# Editing a minibinder against an Hpt domain

A surface that mixes oily side chains with charged ones poses a double problem: a binder must cover the first kind without stranding the second away from water or a partner. The helical site on this Hpt domain-containing protein, from a Gemmatimonadaceae bacterium, is such a surface.

Target: MTDSQNAEPGDSAEQSATDDAALGRLRRFGGGKLLDEMIGLFVSTAPDRIQAARTGVDTANVAAAEMALHSLKSSSAQLGAMQMQRLSERGEQLARSGTLDGVDRIVADLEEEFARVQTWLGRSRTVEAK

Starting binder, 86 residues: MSRRRRRRKLRKLIRLIDRELEKREKSGKMPPEVEWEREFFGELIRAYRDSGSEEKMDEIMEYIASAFAEFTGIDEEEFKRELEEQ

Structures and outcomes alike are computed predictions, with no experimental confirmation. Each step edits the parent, the best design so far. Residues are the binder's unless marked as the target's.

## Step 1: Leu40 and Pro59

Q: What happens with leucine in place of Phe40 (helix 2) and proline in place of Glu59 (helix 3)?

A: The pair is predicted to impair binding severely. In the parent, Phe40 rests against target Met38 and Gln78, while Glu59 forms a salt bridge with target Arg28. The variant has no reliable pose; lost packing, lost charge or proline's helix strain could each contribute.

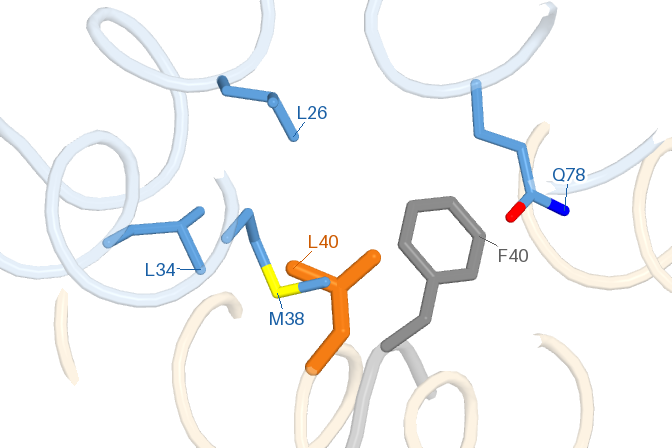
Leu40 near target Met38 and Gln78, with the old side chain gray, the new orange and target residues blue. Here and below, any dashes link polar atoms that lie close in one sampled model; only those that persist from model to model count as bonds in the text.

## Step 2: Asp46, Gln47 and Gly56

Q: What about aspartate in place of Arg46, glutamine in place of Ala47 and glycine in place of Lys56?

A: Predicted binding suffers greatly. Arg46 sits near the like-charged target Lys33, Ala47 meets target Phe29, and Lys56 grazes target Arg28. Any relief of repulsion may be outweighed by crowding at 47 or glycine loosening helix 3, but the placement is too uncertain to tell.

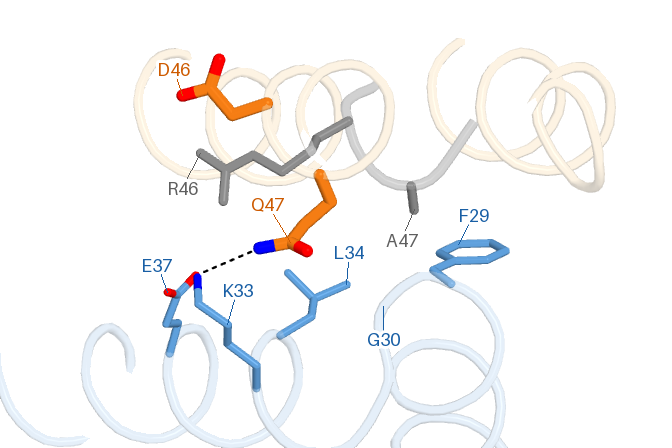
Asp46 and Gln47 near target Phe29 and Lys33.

## Step 3: Gln59

Q: How does glutamine in place of Glu59 fare?

A: This edit alone is predicted to impair binding sharply. Glutamine is about the right size to lie against target Phe29, yet no dependable pose emerges. The missing charge opposite target Arg28 is the likely cause.

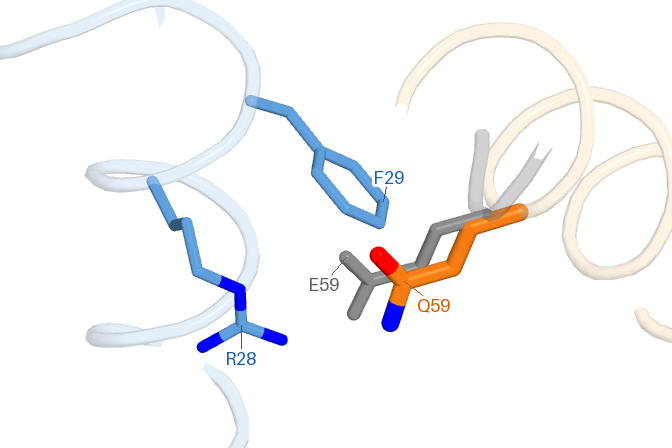
Gln59 beside target Arg28 and Phe29.

## Step 4: His36

Q: What does histidine in place of Trp36, on helix 2, do?

A: It is predicted to impair binding heavily. Tryptophan covers target Met38, Leu41, Phe42 and Ser75 and hydrogen-bonds to target Gln78. Histidine yields no settled complex, perhaps because a smaller, more polar ring covers this oily patch poorly.

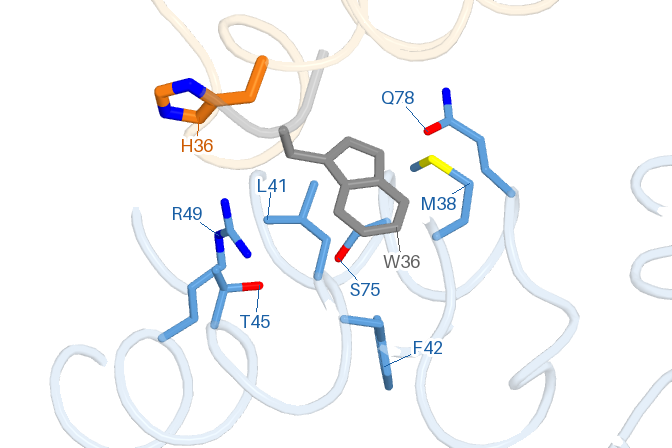
His36 among target Met38, Leu41, Phe42 and Gln78.

## Step 5: Asp47 and Leu63

Q: And aspartate in place of Ala47, with leucine in place of Tyr63?

A: Expected binding drops steeply. Both original residues touch target Phe29, and Tyr63, on helix 3, also meets target Arg25. The pose becomes uncertain; either the added charge or the lost ring could be responsible.

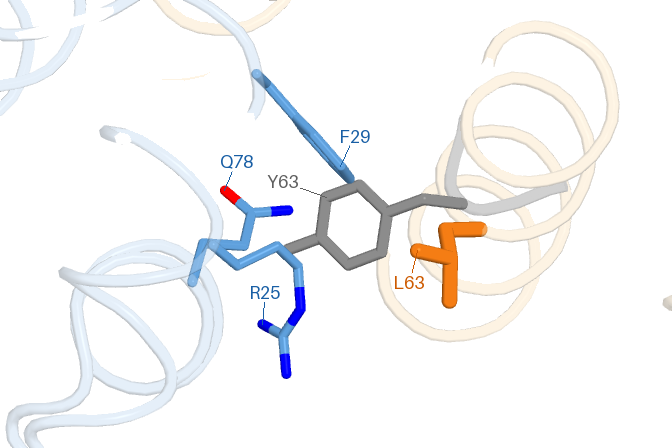
Leu63 near target Arg25 and Phe29.

## Step 6: Ile40 and Phe44

Q: What follows from isoleucine in place of Phe40 and phenylalanine in place of Leu44?

A: Together they are predicted to impair binding greatly. Phe40 lies against target Met38, and Leu44 against target Phe29. Moving the ring one helical turn leaves no trustworthy pose, suggesting that shape matters as well as oiliness.

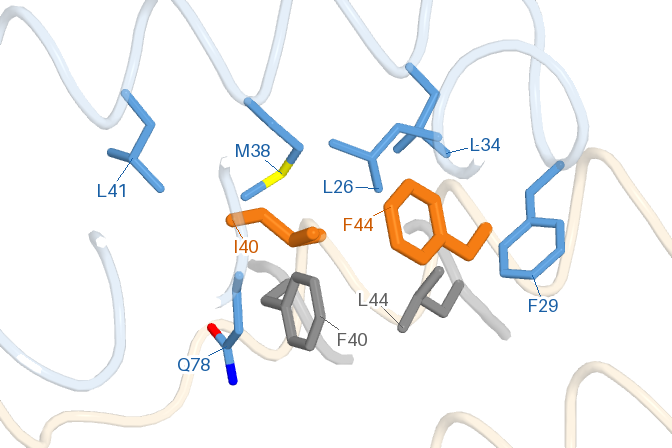
Ile40 and Phe44 near target Phe29 and Met38.

## Step 7: Ser59

Q: How does serine in place of Glu59 compare?

A: A large loss of binding is predicted, with no clear placement. Serine is short and, like glutamine, cannot form a salt bridge with target Arg28, which again points to the charge.

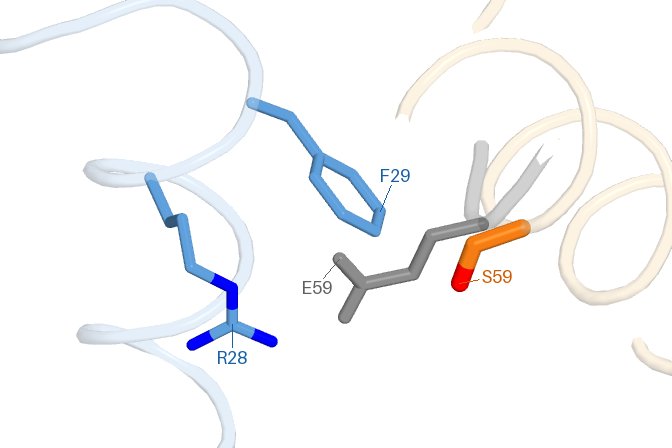
Ser59 opposite target Arg28 and Phe29.

## Step 8: Ile63

Q: What comes of isoleucine in place of Tyr63?

A: The edit is predicted to impair binding severely. Tyrosine offers a broad face to target Arg25 and Phe29. The variant lacks a credible pose, plausibly because a shorter, branched chain cannot reproduce that fit.

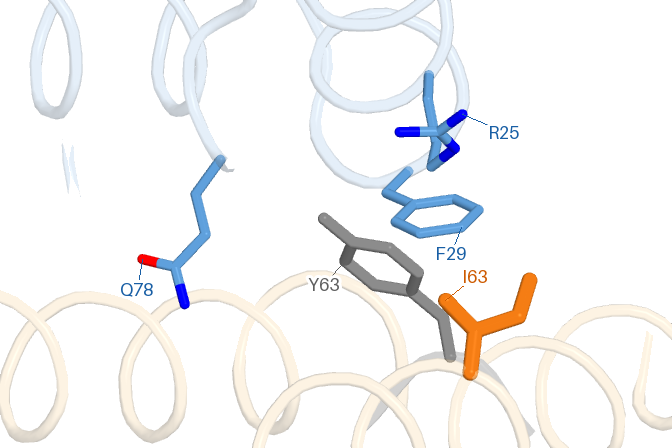
Ile63 near target Arg25 and Phe29.

## Step 9: Asp39

Q: What about aspartate in place of Glu39, on helix 2?

A: Predicted binding is essentially unchanged, so the parent stays. The shorter acid still touches target Leu41 and no longer crowds the like-charged target Glu37. New contacts elsewhere, including Lys56 against target Phe29, bring no net gain.

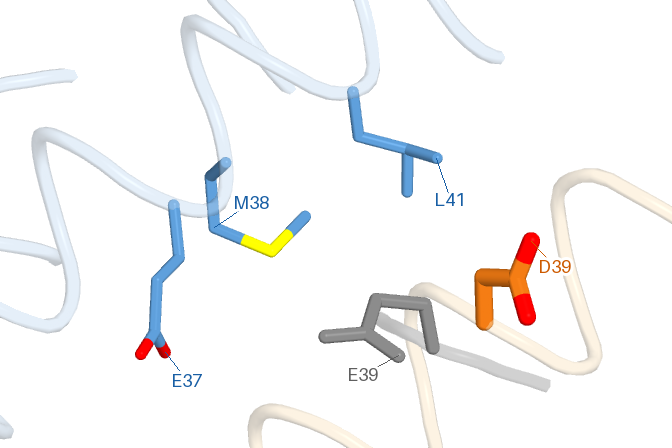
Asp39 beside target Glu37 and Leu41.

## Step 10: Asp37

Q: What does aspartate in place of Glu37, also on helix 2, do?

A: This is predicted to impair binding sharply. Glutamate hydrogen-bonds to target Ser74 and Gln78. Aspartate keeps the charge but gives no firm pose, so reach probably matters.

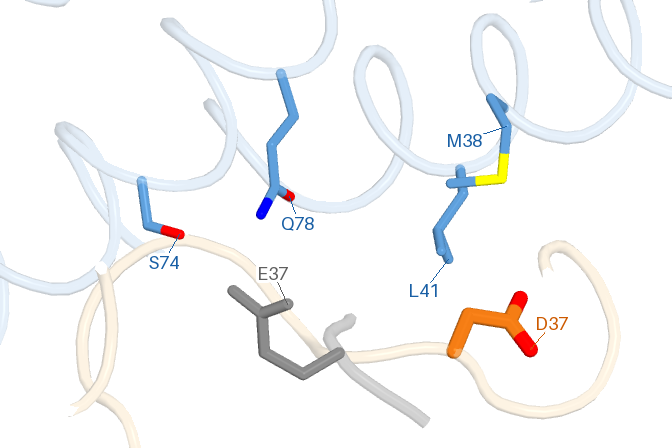
Asp37 near target Ser74 and Gln78.

## Step 11: Tyr30 and Tyr36

Q: What happens with tyrosine in place of both Met30, in a loop, and Trp36?

A: The pair is predicted to improve binding greatly, and becomes the parent. Position 30 keeps target Met67 and trades target His70 for Arg49. Tyr36 retains target Leu41, Ser75 and the hydrogen bond to Gln78, exchanging target Met38 and Phe42 for Thr45. Glu37 loses its bond to target Ser74. Rings with polar tips may suit these mixed surfaces, though neither edit can be credited alone.

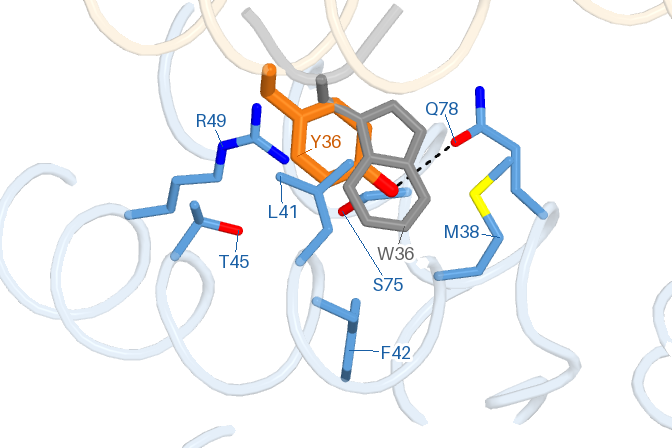
Tyr36 among target Leu41, Thr45, Ser75 and Gln78.

## Step 12: Ile30, His46 and Ile70

Q: How about isoleucine in place of Tyr30, histidine in place of Arg46 and isoleucine in place of Glu70?

A: Modelled binding falls drastically. Tyr30 lies against target Arg49 and Met67, Arg46 neighbors target Lys33, and Glu70 has no lasting target contact. Losing the ring is one possible cause, but without a reliable pose it remains a guess.

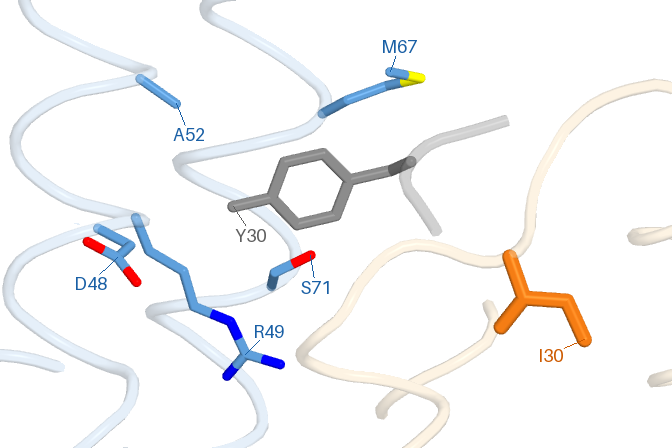
Ile30 near target Arg49 and Met67.

## Step 13: Ile37, Gln46 and Asn71

Q: And isoleucine in place of Glu37, glutamine in place of Arg46 and asparagine in place of Phe71?

A: The trio is predicted to impair binding heavily, leaving the placement unresolved. Glu37 only brushes target Gln78 here, Arg46 remains near target Lys33, and Phe71 skims target His70 and Ser74. Such light contacts do not explain the loss.

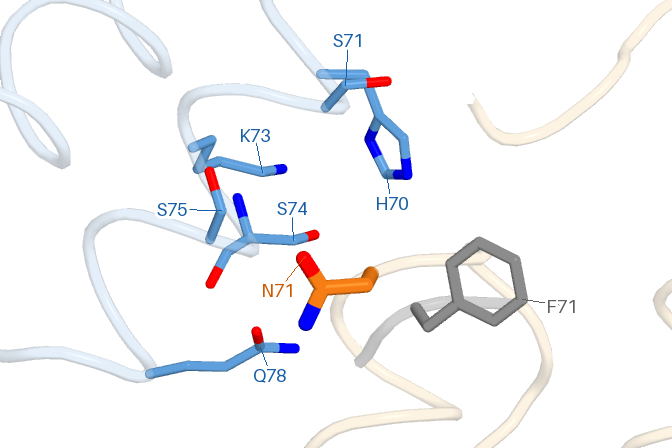
Asn71 near target His70 and Ser74.

## Step 14: Asp32

Q: What does aspartate in place of Pro32, early in helix 2, do?

A: It is predicted to improve binding and is carried forward. Proline scarcely reaches target Arg49, whereas aspartate presses against it and forms a salt bridge, the likely source of the gain. Tyr30 also gains a hydrogen bond to target Glu66 and contact with target His70, to which Glu33 now hydrogen-bonds.

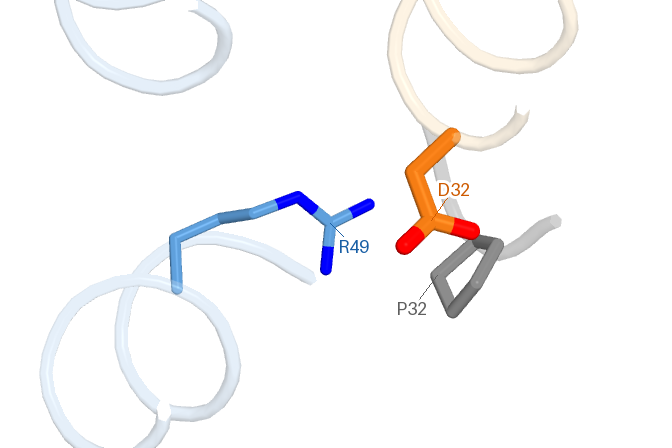
Asp32 beside target Arg49.

## Step 15: Lys8, Glu50 and Asp54

Q: What about lysine in place of Arg8, glutamate in place of Asp50 and aspartate in place of Glu54?

A: These charge-preserving edits are predicted to improve binding, and all join the parent. Positions 8 and 54 make no persistent target contact, while the longer Glu50 just reaches target Lys33. Arg46 gains a salt bridge to target Glu37, though it also approaches that lysine's like charge. The bridge may help, but no edit is isolated.

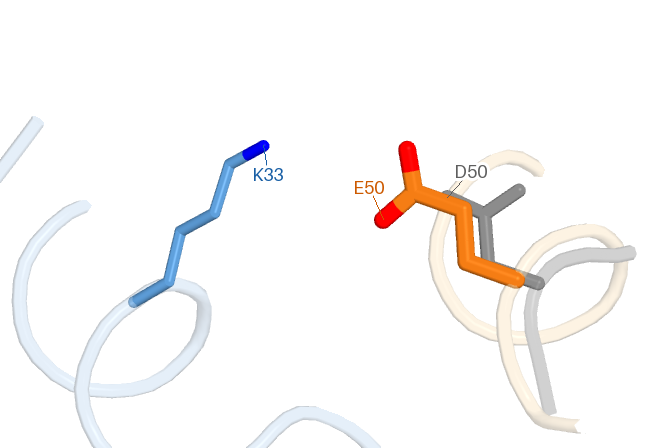
Glu50 near target Lys33.

## Step 16: Phe36 and Leu37

Q: How do phenylalanine in place of Tyr36 and leucine in place of Glu37 fare?

A: They are predicted to impair binding greatly. In this parent, Tyr36 covers target Leu41, Phe42, Thr45 and Ser75, and Glu37 hydrogen-bonds to target Gln78. No convincing pose remains, possibly because both positions lose their polar groups.

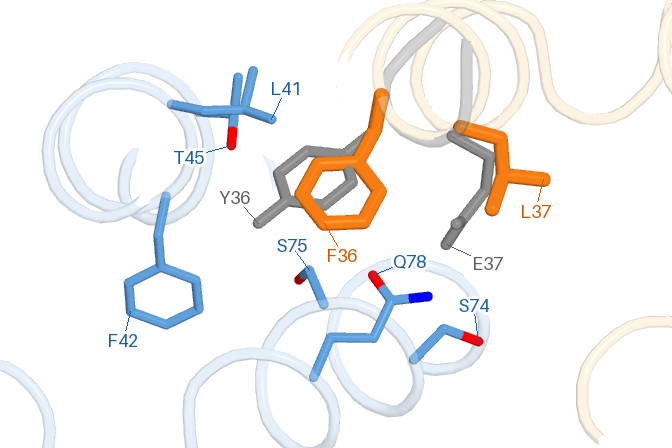
Phe36 and Leu37 near target Leu41, Ser75 and Gln78.

## Step 17: Asn18

Q: What follows from asparagine in place of Asp18, on helix 1?

A: The edit is predicted to impair binding. Neither residue keeps contact with the target, yet Tyr30 loses packing against target Glu66, Glu33 its hydrogen bond to target Ser74, and Tyr36 its contact with target Phe42. The effect appears indirect, and its route is unclear.

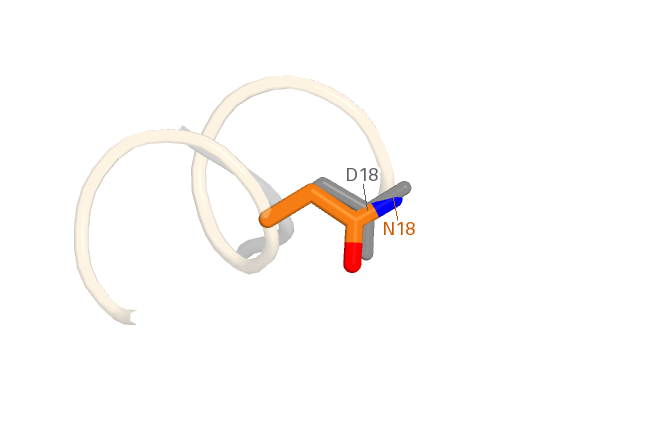
Asn18, with no target residue close enough to draw.

## Step 18: Lys33 and Gln39

Q: What about lysine in place of Glu33 and glutamine in place of Glu39?

A: Binding is predicted to stay about level, and the parent is kept. Lysine preserves the hydrogen bond to target His70, loses target Ser71, and touches target Ser74 without bonding. Gln39 still meets target Leu41. Neither negative charge seems essential.

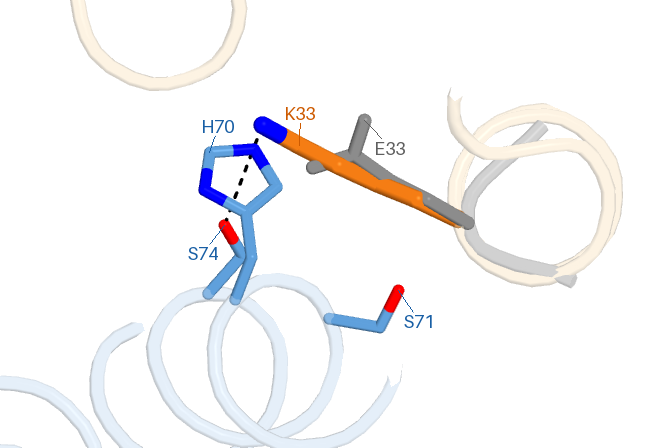
Lys33 near target His70, Ser71 and Ser74.

## Step 19: His36

Q: What does histidine in place of Tyr36 do?

A: It is predicted to impair binding. Histidine keeps target Leu41, Thr45 and Ser75 and adds hydrogen bonds to target Thr45 and Gln78, but loses target Phe42. Tyr30 parts from target Glu66 and His70, and Glu39 nears the like-charged target Glu37. As in step 4, the smaller ring seems a poorer fit.

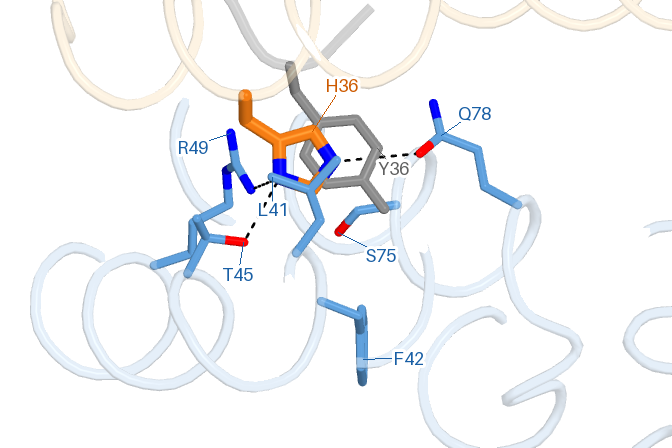
His36 among target Leu41, Phe42, Thr45 and Gln78.

## What this target wants

The best design comes from step 15. It carries Lys8, Tyr30, Asp32, Tyr36, Glu50 and Asp54, and is predicted to bind far better than the start.

Final binder: MSRRRRRKKLRKLIRLIDRELEKREKSGKYPDEVEYEREFFGELIRAYRESGSDEKMDEIMEYIASAFAEFTGIDEEEFKRELEEQ

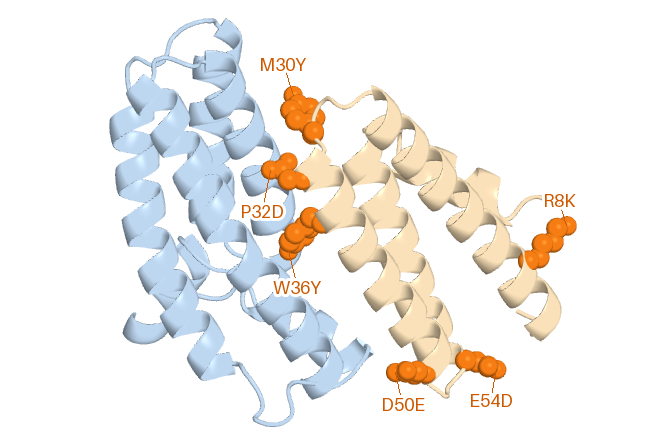
The final complex, with the target pale blue, the binder pale orange and side chains that differ from the start as orange spheres.

The predictions favor aromatic side chains along the interface: Tyr36 over target Leu41 and Phe42, Phe40 against target Met38, and Tyr63 against target Arg25 and Phe29. Tyr30 fits this pattern, covering target Met67 and His70 while hydrogen-bonding to target Glu66 and Arg96. The evidence for Tyr30 and Phe40 comes only from combined edits.

They also favor well-placed acids: Asp32 for target Arg49, Glu59 for target Arg28, and a full-length Glu37 reaching target Gln78. Positions 33 and 39 appear more tolerant. The edits to avoid, on these predictions, are histidine at 36, isoleucine at 63, a shorter acid at 37, and neutralizing Glu59 or even the distant Asp18.